User: The target is an FHA domain-containing protein from Cellulomonas.

Target sequence: MPVLGDLEHTRVAGWGTRADVGPVVLVLASGEQVAVTGPGLIGRRPHAEGGPWSHVLAVVDPEQSVSSTHLAFRPVPGGLEVVDRGSTNGTVLVDPDGKPWTLVPAQPAHVTAGWTLVLGTYRIPVEQA

Starting minibinder: GERRLVRAVLIAEDANGEEYRNMFTVPAEEAEERLRELAEKHREYFRRRHGRVKIRAEIYELQ

Here is the predicted structure of the unmutated complex.
């Protein structure tokens, strides 16, 4: 049974340029800025198995909305690839216009500078390096 | 030669009306196949939870 027998396609110009892609910095709520140089993990108490990891980012989240290992990320030619590792409260990506994009866990998504990662209620702006 | 890239967006709406969006950058001639593959993986994910999902896609050209 086809799931997408009639996939609707919309072509829209101008949603981004190649100048929007490139290395990024993650801005943690603590004010720490992390220049992304390789694959990493973010969580309340990330389990760094399955490395090697260039970044293992433990965040202090008073709302307790961030899972132990919440999100994986890695640099890609298109910016930053992120994957929700099966978090309890989910991951939302906020685009530069403020629109929320809720992720399906275990599936990749790409962001660039100007986006914000939201892990539960914990916000991480993505900035140009 | 170099291939032109597009940004493909897969949009899923579950039985409760909750909307999910994943974006990725892919060569233009590969976008439809990649969207079909990801959509099937999305369908399997939701099937285990609620059983129904509506899926559509948007393709954006980079300038």
């Amino acid at each position: 049974m086809p799931v997408l027998g009639d996939l609707e396609h919309t072509r829209v110009a101008g949603w981004g340029t190649r100048a929007d892609v490139g290395p990024v910095v993650l801005v943690l709520a603590s004010g720490e800025q992390v220049a992304v140089t390789g694959p990493g993990l973010i969580g309340r108490r990330p389990h760094a198995e399955g490395g090697p990891w260039s970044h293992v980012l433990a965040v202090v989240d008073p709302e307790q909305s961030v899972s132990s290992t919440h999100l994986a990320f890695r640099p890609v030619p298109g910016g930053l690839e992120v994957v929700d590792r099966g978090s309890t409260n989910g991951t939302v990506l906020v685009d530069p216009d403020g629109k929320p994009w809720t992720l399906v866990p275990a599936q990749p998504a790409h962001v660039t500078a100007g986006w914000t990662l939201v892990l539960g209620t914990y916000r991480i702006p993505v900035e140009q390096a | 030669g170099e291939r032109r890239l597009v940004r493909a967006v897969l949009i899923a709406e579950d039985a409760n009306g909750e909307e999910y969006r994943n974006m990725f950058t892919v060569p233009a001639e590969e976008a439809e196949e990649r969207l079909r593959e990801l959509a099937e993986k999305h369908r399997e994910y939701f099937r285990r939870r609620h059983g129904r999902v509506k899926i559509r896609a948007e393709i954006y050209e980079l300038q």

Advisor: Every structure and every verdict on binding here comes from a computed prediction of the interface, not from measurement.

User: The first trial changes the binder's second strand with p.Thr25Val. What happens?

Advisor: Predicted binding is weaker, so the starting design stays. Valine keeps the backbone hydrogen bond to target His110 and adds contact with Gly78. Elsewhere, binder Glu61 loses its salt bridge to target Arg11, though the local contacts offer no clear explanation.

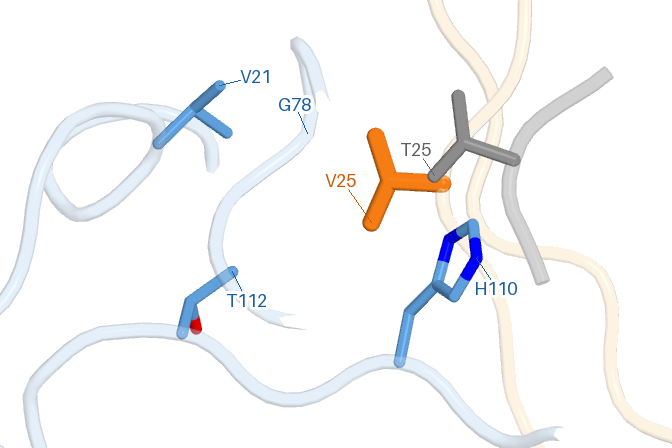
Binder p.Thr25Val, with the old side chain gray, the new one orange, and target Val21, Gly78, His110 and Thr112 blue. These views use one predicted model apiece and draw its polar contacts as dashes; the description keeps to bonds found in a majority of the models.

User: What about p.Phe46Tyr with p.Glu58Leu?

Advisor: The pair makes predicted binding much weaker. Beforehand, Phe46 in the binder's helix rests against target Val104, and Glu58 in its third strand grazes target Thr10. The altered complex has no dependable model, and neither change can be blamed alone.

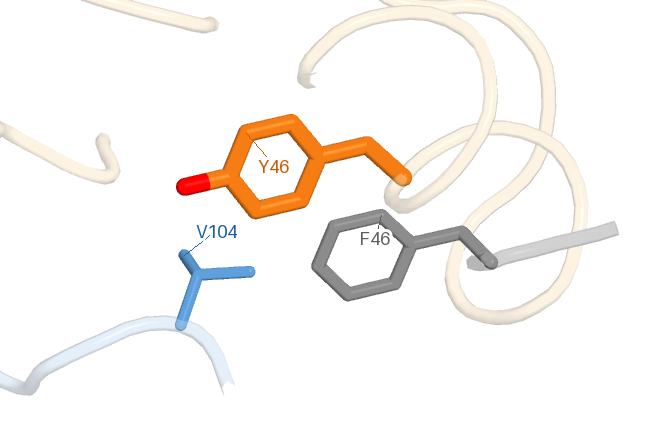
Binder p.Phe46Tyr beside target Val104.

User: And p.Leu5Ile with p.Phe24Gly?

Advisor: Predicted binding is far weaker. Originally, binder Leu5 brushes target Arg18 and binder Phe24 lies against target His110. Glycine removes that ring and may loosen the second strand, but the new arrangement is uncertain and the changes are not separated.

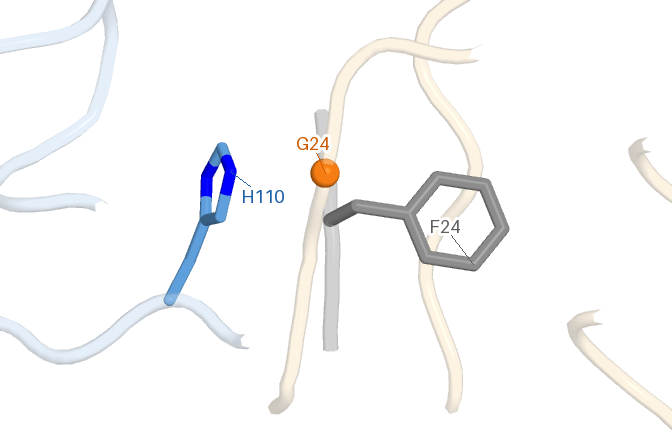
Binder p.Phe24Gly beside target His110.

User: How does p.Ile55Glu fare?

Advisor: It gives weaker predicted binding. Ile55, in the binder's third strand, has no consistent target contact, and the variant cannot be placed reliably. A charge might disturb hydrophobic packing within the binder.

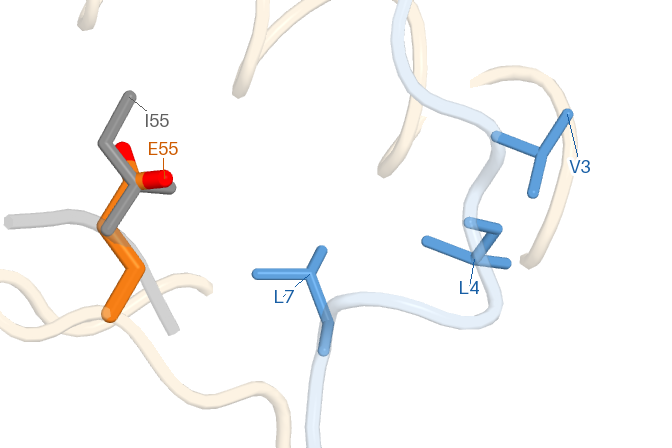
Binder p.Ile55Glu with target Val3, Leu4 and Leu7.

User: What do p.Tyr20Phe and p.Glu61Gln do together?

Advisor: Binding is predicted to be weaker. Without its hydroxyl, binder residue 20 no longer sits steadily against target Thr102 and Val104. Neutral Gln61 in the binder's tail keeps a backbone hydrogen bond to target Val12 and adds one to Gly14, but forfeits the Arg11 salt bridge. Either loss could matter.

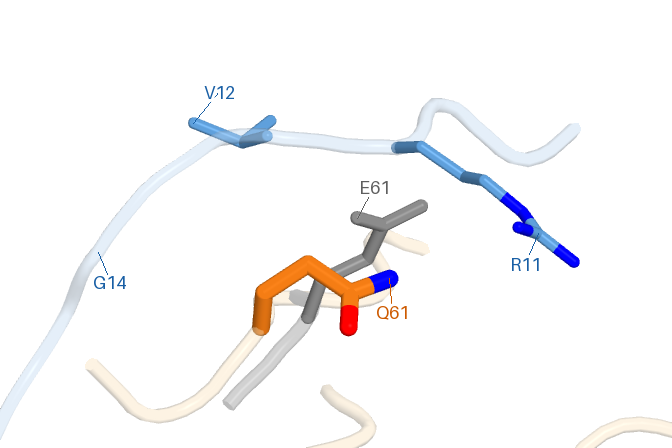
Binder p.Glu61Gln with target Arg11, Val12 and Gly14.

User: What follows from p.Glu40Asp and p.Ile59Ala?

Advisor: Much weaker predicted binding. Binder Glu40 has no regular target partner, whereas Ile59 leans on target His9 and pairs its backbone with target Thr10 and Val12. Alanine may leave that pairing poorly supported, though no trustworthy structure shows this.

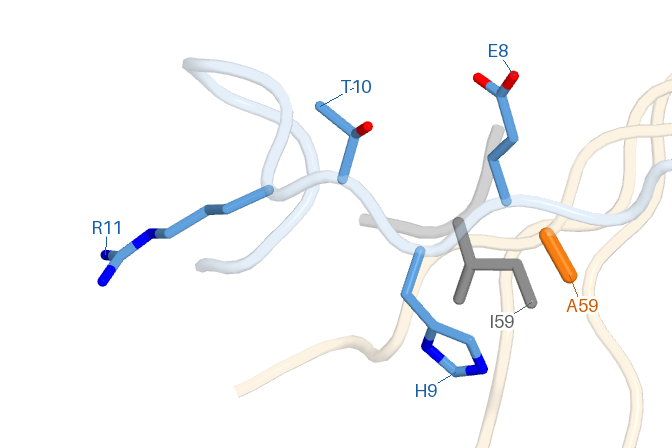
Binder p.Ile59Ala with target Glu8, His9, Thr10 and Arg11.

User: And p.Glu58Arg?

Advisor: Predicted binding is stronger, and this becomes the best design so far. Where glutamate only skims target Thr10, arginine forms salt bridges with target Asp6 and Glu8, so a positive charge appears to suit this acidic stretch. Other contacts shift too: binder Glu2 gains a salt bridge to target Arg18, and binder Arg43 a hydrogen bond to the backbone of target Val3.

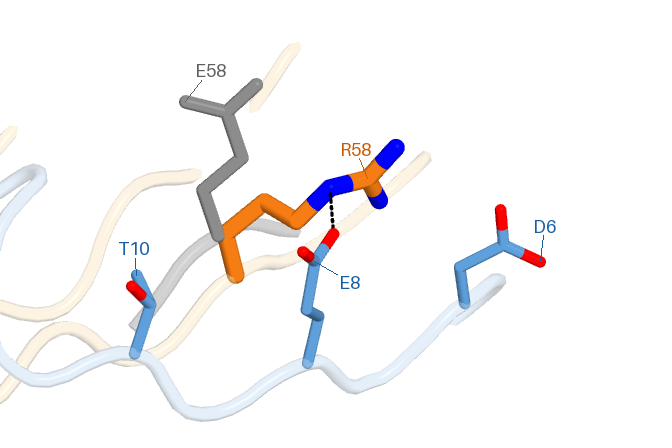
Binder p.Glu58Arg with target Asp6, Glu8 and Thr10.

User: With Arg58 carried forward, what about p.Arg43Ser and p.Gln63Arg?

Advisor: Predicted binding becomes far weaker. Serine is probably too short to keep the helix's hydrogen bond to target Val3. Binder Gln63 touches target Arg11, so arginine there could be repelled. Both are inferences, as the new geometry is unresolved.

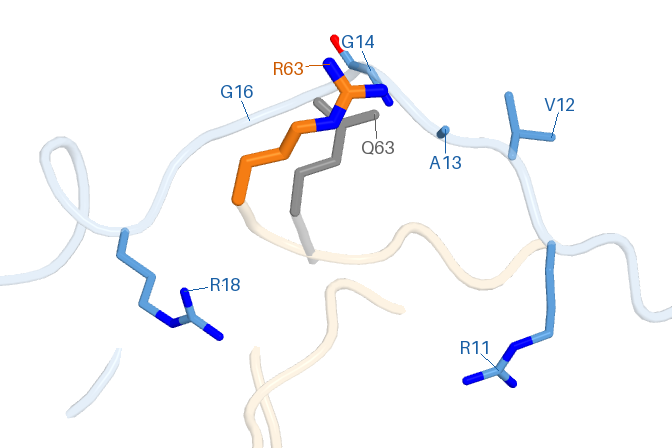
Binder p.Gln63Arg with target residues including Arg11, Gly16 and Arg18.

User: How about p.Leu35Ala and p.Arg36Gln in the helix?

Advisor: This trial yields much weaker predicted binding. Binder Leu35 nestles against target Leu4, which alanine hardly reaches. Binder Gln36 makes fuller contact with Leu4 than arginine does, but perhaps cannot replace the lost hydrophobic surface.

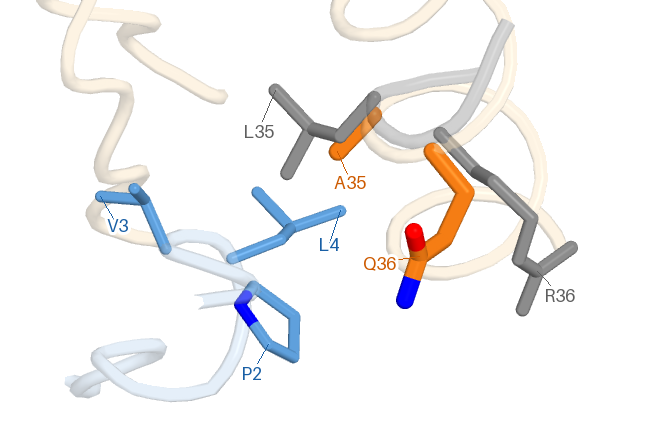
Binder p.Arg36Gln and p.Leu35Ala with target Pro2, Val3 and Leu4.

User: What happens with p.Thr25Ile and p.Phe46Leu?

Advisor: Predicted binding is about the same, and neither is kept. Binder Ile25 retains the contact with target Gly78 and the backbone bond to His110, while binder Leu46 covers target Val104 as phenylalanine does. In this pairing, the ring seems dispensable.

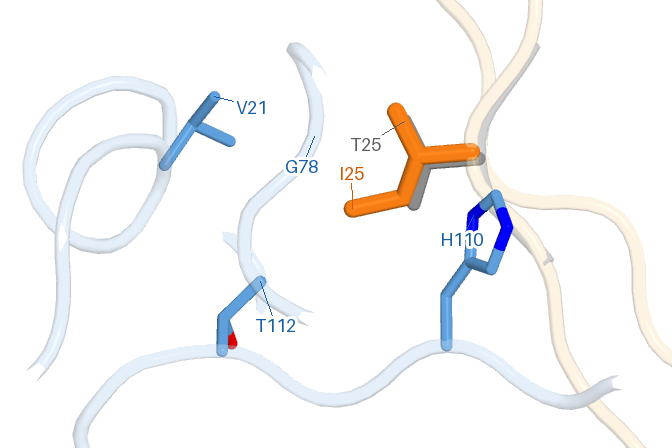
Binder p.Thr25Ile with target Val21, Gly78, His110 and Thr112.

User: And p.Tyr60Phe with p.Gln63Ala?

Advisor: They leave predicted binding essentially unchanged, so the best design so far stands. Binder residue 60 trades target Thr10 and Trp15 for Val12, and binder residue 63 trades target Arg11 for a backbone hydrogen bond to Gly16. These exchanges may balance out.

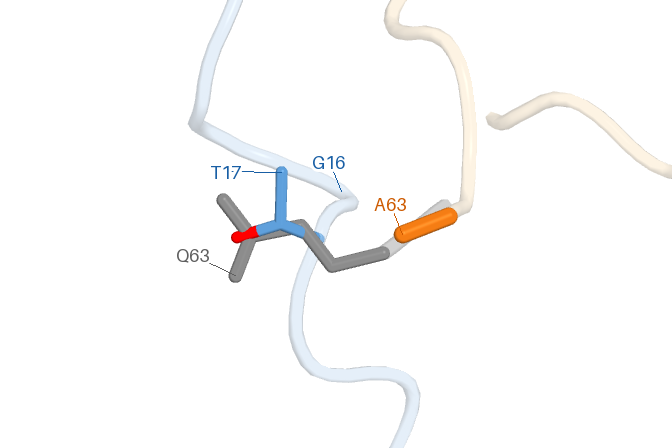
Binder p.Gln63Ala with target Gly16 and Thr17, the old binder overlaid on the new pose.

User: What does p.Glu61Pro do?

Advisor: It makes predicted binding far weaker. At this stage, binder Glu61 shares a backbone hydrogen bond with target Thr10. Proline still touches target Arg11 but loses that bond, plausibly because it lacks an amide hydrogen and constrains the backbone.

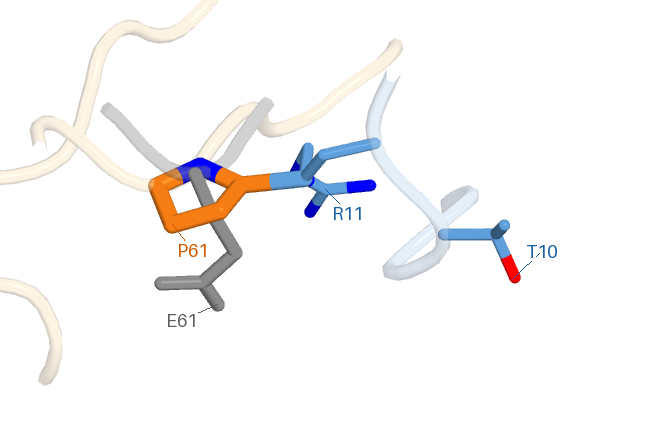
Binder p.Glu61Pro with target Thr10 and Arg11.

User: How does p.Ile59Trp turn out?

Advisor: Much weaker binding is predicted. Binder Ile59 fits against target Leu7 and His9, with a backbone bond to Glu8. Tryptophan's placement is uncertain, but together with the earlier alanine trial, this suggests a site suited to a medium-sized side chain.

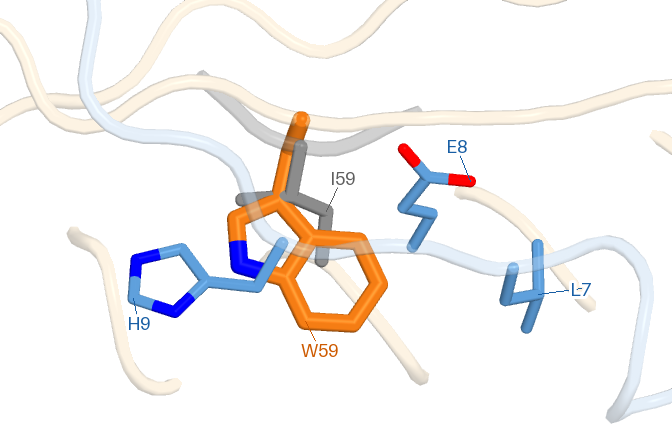
Binder p.Ile59Trp with target Leu7, Glu8 and His9.

User: What about p.Lys41Gln and p.Glu61Asp?

Advisor: Predicted binding comes out weaker. Binder residue 41 still meets target Gln107. Binder Asp61 keeps the backbone bond to target Thr10 and even gains a salt bridge with Arg11, so the contacts do not explain the decline.

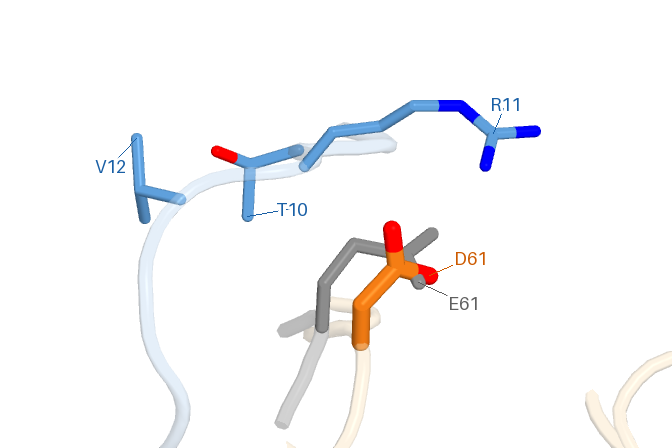
Binder p.Glu61Asp with target Thr10, Arg11 and Val12.

User: And p.Arg7His with p.Ile11Phe, in the first strand?

Advisor: Predicted binding is far stronger, and both join the best design so far. Binder His7 stays against target Trp15, giving up arginine's hydrogen bond to that residue's backbone and its salt bridge to target Asp20. A compact ring may fit better here. Binder residue 11 has no persistent target contact before or after, while binder Asn22, Met23 and Phe24 gain contacts with target Leu103, Trp15 and Pro108, respectively. This trial alone cannot divide the credit.

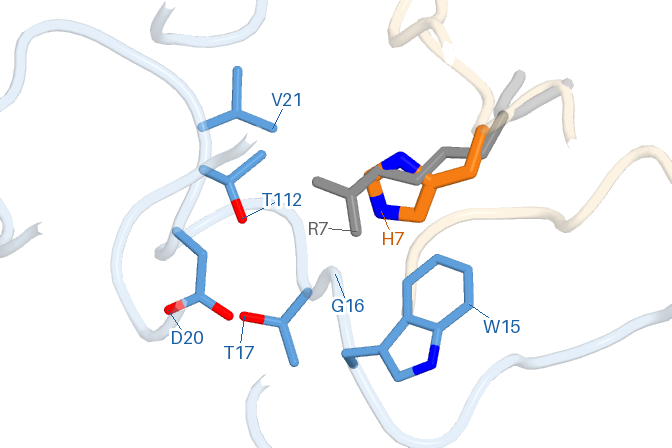
Binder p.Arg7His with target residues including Trp15, Gly16 and Asp20.

User: What happens with p.His7Arg, leaving Phe11 in place?

Advisor: Predicted binding is much weaker, so His7 stays. Arginine still touches target Trp15, but binder Asn22 loses target Leu103, and binder Leu62 loses target Thr17 and Arg18. Histidine therefore matters when Phe11 is present, perhaps by letting the surrounding interface settle. The contribution of Phe11 remains unknown.

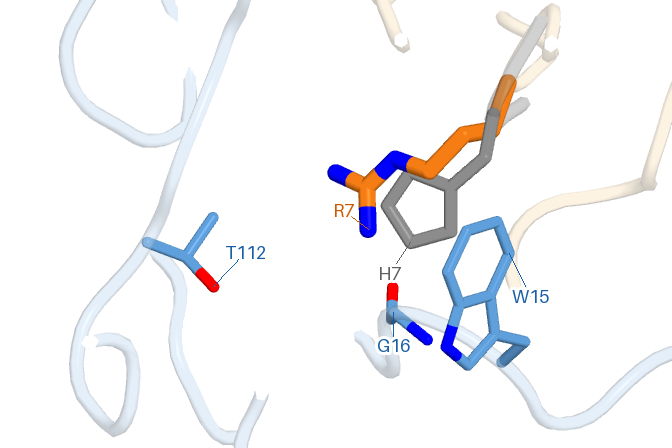
Binder p.His7Arg with target Trp15, Gly16 and Thr112.

User: Which design is best overall?

Advisor: The one carrying p.Arg7His, p.Ile11Phe and p.Glu58Arg. Its predicted binding is far stronger than the starting design's, and its interface is modelled with confidence.

Final sequence: GERRLVHAVLFAEDANGEEYRNMFTVPAEEAEERLRELAEKHREYFRRRHGRVKIRARIYELQ

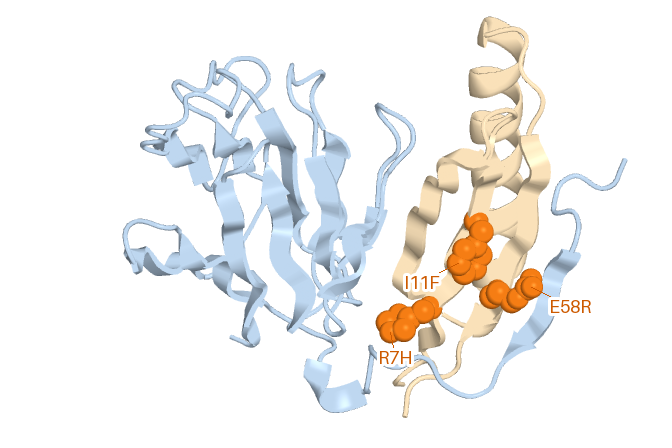
The whole final complex, with the target pale blue, the binder pale orange, and side chains that differ from the start as orange spheres.

User: What does this target want from a binder?

Advisor: The predictions favor two strands that pair with the target's backbone. Binder residues 21 to 25 bond to target Thr102 and His110, with hydrophobic Met23 against target Trp15, Trp101 and Trp115. Binder residues 57 to 61 run along target Asp6, Glu8 and Thr10.

Among binder side chains, the clearest preferences are histidine over arginine at 7 beside target Trp15, arginine at 58 facing the acidic stretch, and medium-sized hydrophobic isoleucine at 59. Paired changes suggest, less firmly, keeping Tyr20, Phe24, Leu35 and Arg43, while leucine at 46 and phenylalanine at 60 appear tolerated.

The predictions disfavor proline at 61, tryptophan at 59, glutamate at 55 and valine at 25. They also caution against judging by salt bridges alone, since predicted binding can weaken as one forms and strengthen as one disappears.